# Side-chain replacements in a minibinder against thymidylate synthase

The target was a bacterial thymidylate synthase: MVPAEVGHQPPHSKVGDGGVGVRLFEGETANEAWSKAATAFLVEGEAQGQASRAGSTCEILHAVLSIRNPLERWVLAREPAINPAFAIAETAWILAGRDDSALPNHWYPGLPSYTGPGERYHGAYGHRLRRRFGLDQLERAYLALRSNPDSRQVVLQIWDADLDMPDEEGRPASQDVPCNVLCMLKVRNGKLQWTQVMRSNDLFHGIPYNLVQFTTLQEVIAGWLGLEVGVYDHLSDSLHVYESDLAKARKFDEQLKIAPNTDSLRLSKAESDETFALLVARLDAMTKEHLTERRMREIVDEGDLPEAFQNVLRIAAADSARRRMWMRLSKEVALGCTNAALLQAWGRWVSRTGTR

The starting minibinder had this sequence: DINTESPKFEEFSKFMDKSDEEIIELLKEHLPKIRKLAEKQLEEGDPLASYLLEKLADFVEDGEYEEALKLLLDLYYDERYIVAKIIDVIKS

All structures and outcomes described here were predicted by computation, and none was tested in the laboratory.

## The N-terminal loop and helix 3

The first mutant carried N3H in the binder's N-terminal loop, where N3 had hydrogen-bonded to the target backbone at Q175 and V177. Predicted affinity was essentially unchanged, and the starting design remained the parent. The histidine gave up those bonds and rested against target C179, while binder T4 gained a hydrogen bond to target D202. The gains and losses may have cancelled.

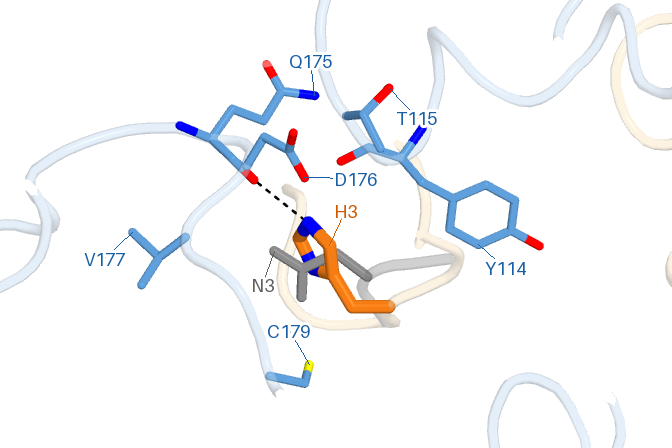
N3H, with the old side chain in gray, the new one in orange, and target residues including Q175, V177 and C179 in blue. These views use one predicted model apiece and draw its polar contacts as dashes; the description keeps to bonds found in a majority of the models.

In T4R/L48Y, the replaced threonine had lain against target D202, H205 and Y242, and the helix 3 leucine against target R323 and M325. The pair was predicted to leave binding much as it was, and was not kept. R4 added a salt bridge to target D202 and Y48 a hydrogen bond to target R322, but binder E79 lost its salt bridge to R322, perhaps offsetting the additions.

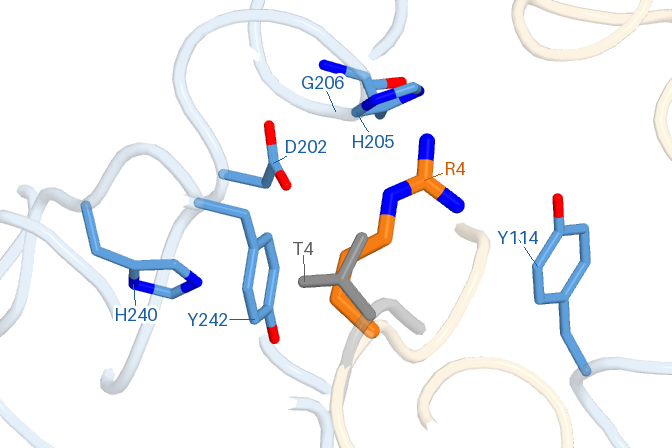
T4R beside target D202, H205 and Y242.

## Helix 4 and the adjoining acidic loop

Y77F removed the hydroxyl from a helix 4 tyrosine that sat among target R78, P80, F204 and H205 and hydrogen-bonded to target D245. The replacement was predicted to strengthen binding, and this mutant became the parent. The phenyl ring contacted target P80, F204, H205, D245 and A249. In this partly nonpolar pocket, the hydroxyl may have cost more to strip of water than its hydrogen bond repaid.

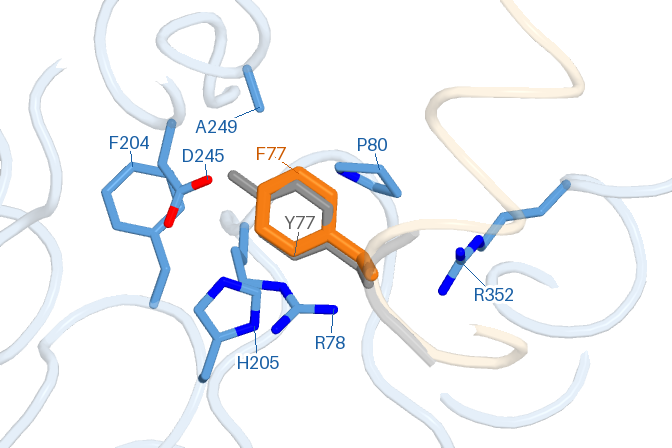
Y77F among target P80, F204, H205, D245 and A249.

E10N/F77Y returned tyrosine to that pocket and replaced a helix 1 glutamate that touched target A54. Predicted affinity decreased, so the parent was retained. N10 gained a hydrogen bond to the backbone of target G55, while Y77 occupied the pocket without bonding to D245. The preceding comparison made the hydroxyl the likelier cause, although N10 could have contributed.

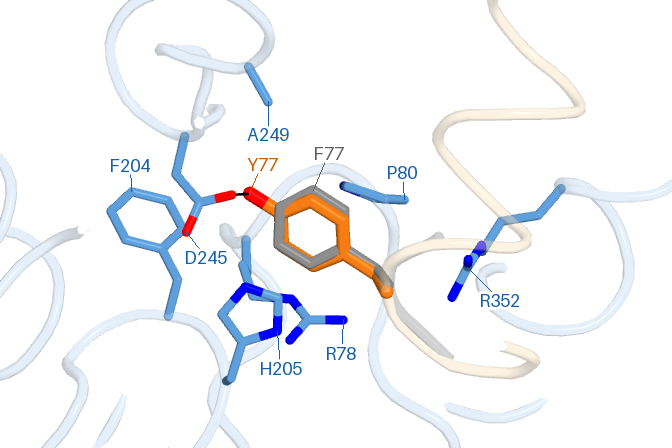
F77Y among target R78, P80, F204, H205 and A249.

L48I/D78E altered the leucine beside target R323 and M325, along with a helix 4 aspartate that formed salt bridges to target R78 and R352 and a hydrogen bond to target Y209. Together they were predicted to stabilize the complex, and both were carried forward. I48 also touched target R322. E78 kept the bonds to R78 and Y209 and now packed against that tyrosine, but gave up R352. The longer acid may have fitted its partners more comfortably, though its effect could not be separated from that of I48.

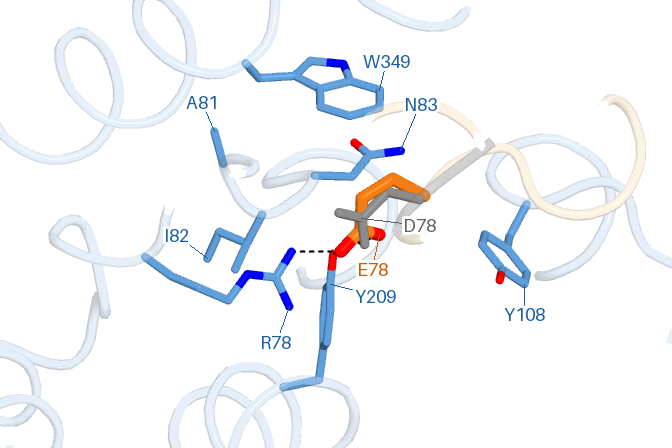
D78E with target R78, Y209 and W349.

D74V/E79D changed the acids on either side. D74 had paired with target R352, and E79 had paired with target R322 and R323 while leaning on W349. This mutant was predicted to weaken binding greatly and was discarded. V74 touched target P80 and R352 but could form no salt bridge. The shorter D79 paired with R323 and R352, leaving R322 and W349. Poorer charge matching on this arginine-rich surface was a plausible cause, with neither replacement tested alone.

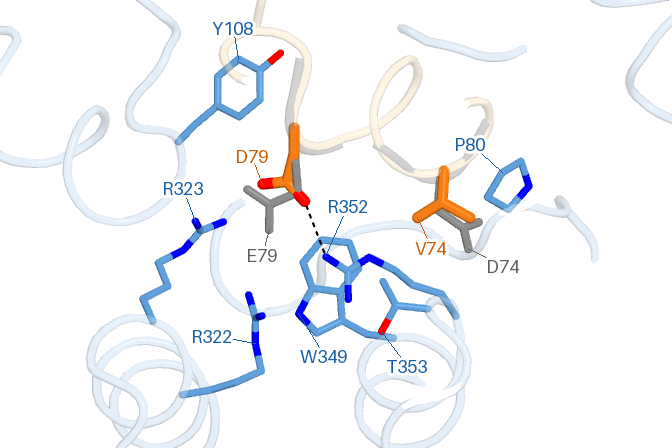
D74V and E79D near target R322, R323, W349 and R352.

## The N-terminal pocket and the patch around target M325

D1V/P7Q/E10Y/K70Q spanned several sites. In the parent, D1 only grazed target Y125 and N210, P7 met target Q175, E10 lay against target R53 and A54, and K70 had no lasting contact. Predicted affinity stayed about level, and the parent stood. V1 settled against target W93 and T115, its backbone bonding to target E90, and Q70 reached target R352. However, Q7 lost Q175 and Y10 lost R53, which may have balanced those gains.

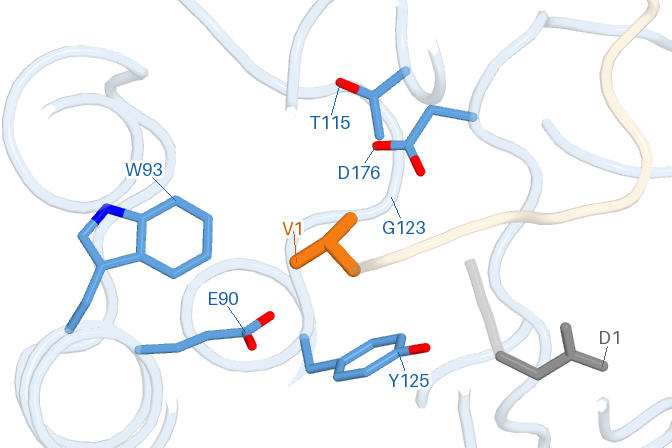
D1V near target E90, W93 and T115, with the old binder superimposed on the new pose.

I48W put a much larger side chain where isoleucine had contacted target R322, R323 and M325. It was predicted to destabilize the complex and was dropped. Tryptophan kept those neighbors and added target T355, but binder E79 lost contact with target W349. The indole may have crowded the site, although the contacts alone did not settle the reason.

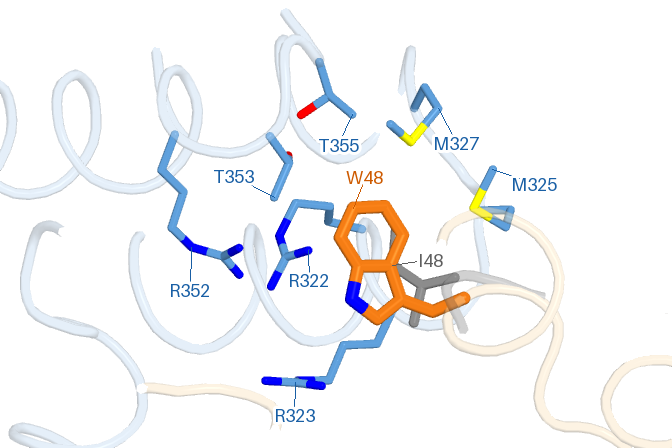
I48W beside target R322, R323, M325 and T355.

D1M/D17A/I48L/R80S replaced the loosely held first residue, restored leucine beside target M325, and removed side chains that hydrogen-bonded to target S244 (from D17) and H205 (from R80). Predicted affinity increased, and all four replacements entered the parent. M1 made the contacts seen with valine and also packed against target E90, Y121, G123 and A124. A17 scarcely reached S244, and L48 kept the neighbors of isoleucine. S80 hydrogen-bonded to target Y108, while binder Y76 took up a bond to H205. Fuller occupation of the pocket by flexible methionine could have helped, as could the rearranged hydrogen bonds.

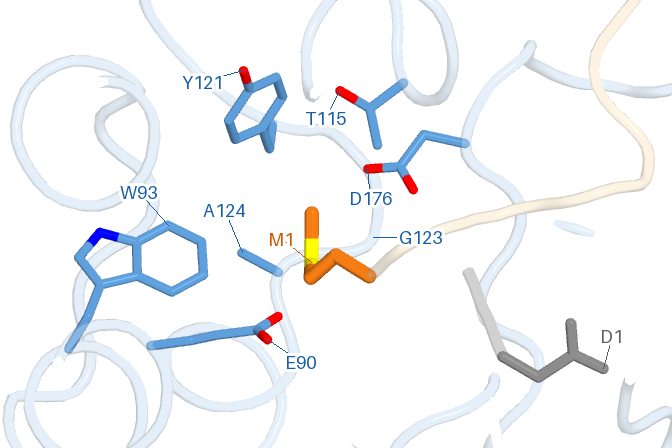
D1M among target E90, W93, T115, Y121, G123 and A124, with the old binder superimposed on the new pose.

M1T/I2V/F9L/L75Q changed that methionine and three other nonpolar residues. I2 had nestled among target F86, Y108, Y114 and Y209, F9 had contacted target A54, Y114, H205 and Y242, and L75 had just brushed target R352. A large decrease in predicted affinity followed, and none was retained. T1 hydrogen-bonded to target E90 and Q213 but no longer reached W93 or Y121. V2 lost F86 and Y209, L9 lost A54, and Q75 stayed peripheral. The smaller side chains probably left this aromatic surface underfilled, beyond what new polar bonds could make up.

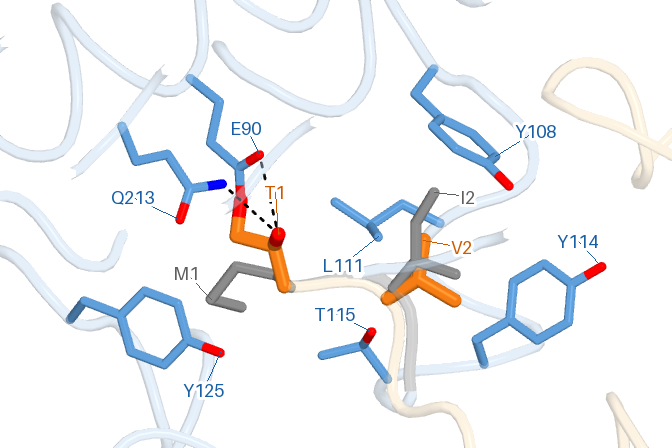
M1T and I2V with target E90, Y108, Y114, T115 and Q213.

Y51T shortened a helix 3 residue that rested on target M325. It was predicted to make little difference to binding, and the parent kept its tyrosine. Threonine still touched M325, and binder K55 gained a hydrogen bond to the backbone of target G354, suggesting that the ring was dispensable here.

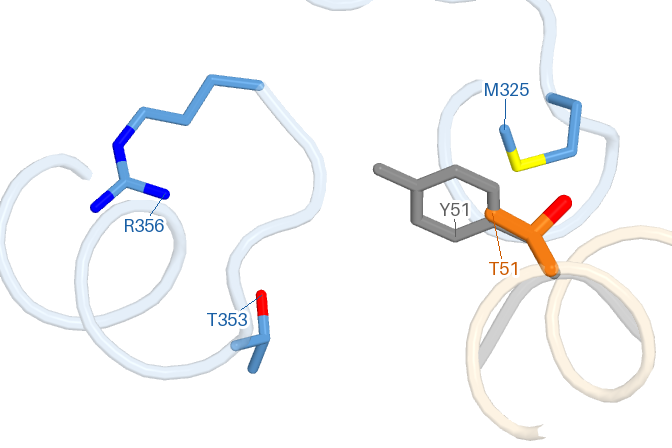
Y51T near target M325, T353 and R356.

## The charged contacts at target R78 and R199

E10R/I23V/L48M/E78R reversed the charges of E10, beside target R53 and A54, and of E78, which bonded to target R78 and Y209. It also changed I23, in marginal contact with target K248, and L48 on the M325 patch. The combination was predicted to destabilize the complex severely and was set aside. The binder's new R78 lost the glutamate's bonds and instead hydrogen-bonded to target T353 and the backbone of W349 and R352. R10, V23 and M48 lost touch with target R53, K248 and R322, respectively. A positive charge among the target's arginines was a likely liability, though the other replacements may have shared the blame.

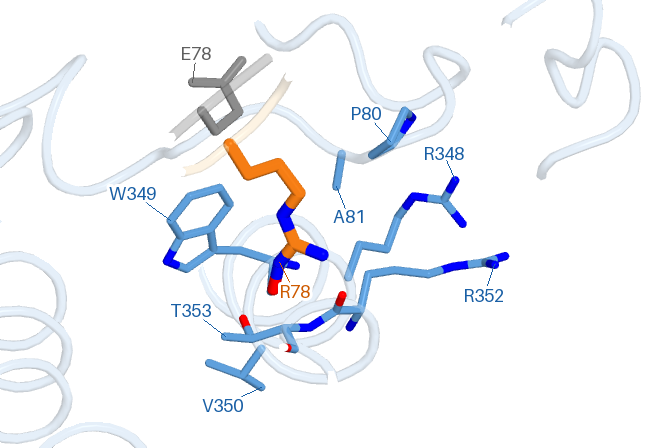
E78R beside target P80, W349, R352 and T353.

E5P/E78D shortened the acid facing target R78 and replaced a loop glutamate that formed a salt bridge to target R199 and a hydrogen bond to S200. It was predicted to weaken binding, leaving the parent in place. P5 lost both interactions and made only a backbone hydrogen bond to target R53, while binder M1 slipped away from target G123 and A124. D78 kept its bonds to target R78 and Y209 and regained R352, but no longer packed against Y209. The lost R199 pairing, a stiffer loop and the shorter acid could each have contributed.

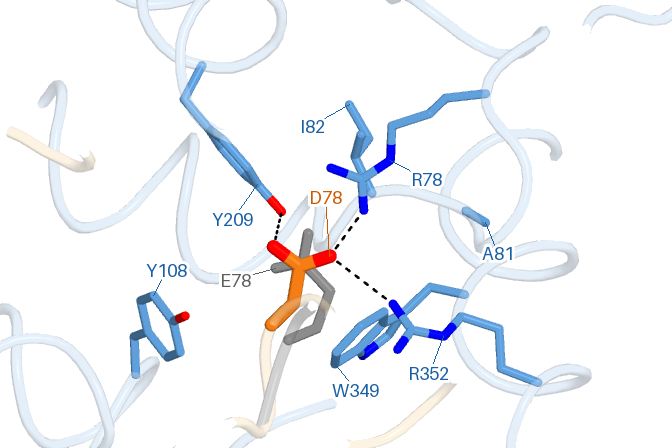
E78D with target R78, Y209, W349 and R352.

## The interface as a whole

The best design carried D1M/D17A/Y77F/D78E/R80S and was predicted to bind far more strongly than the starting design.

Its sequence was: MINTESPKFEEFSKFMAKSDEEIIELLKEHLPKIRKLAEKQLEEGDPLASYLLEKLADFVEDGEYEEALKLLLDLYFEESYIVAKIIDVIKS

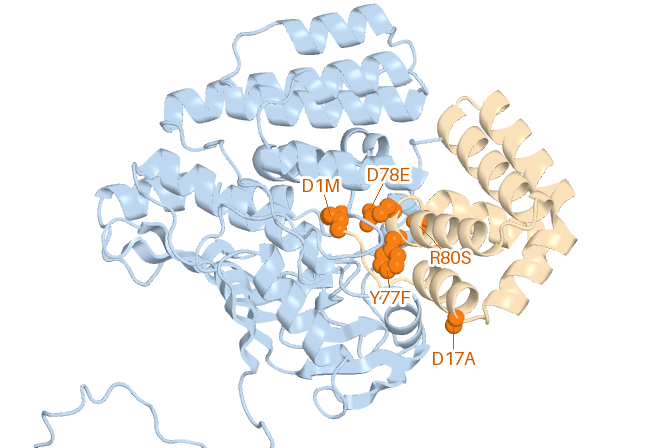
The final complex, with the target in pale blue, the binder in pale orange, and side chains that differ from the start as orange spheres.

The predictions favored a binder that filled the target's aromatic surfaces with nonpolar side chains: methionine at position 1 against W93 and Y121, isoleucine at 2 against F86 and Y209, and phenylalanine at 9 against Y114 and Y242 and at 77 against P80 and F204. They also favored acids facing the target's arginines, with binder E5 at R199, D74 at R352, E78 at R78 and E79 at R323. Leucine or isoleucine suited binder position 48, serine fitted at 80, and position 51 did not need a ring.

Single replacements argued against tyrosine at 77 and tryptophan at 48. Combined mutants gave less specific warnings against shrinking the nonpolar N-terminal residues, placing proline at 5, and removing, shortening or reversing the acids that met the target's arginines.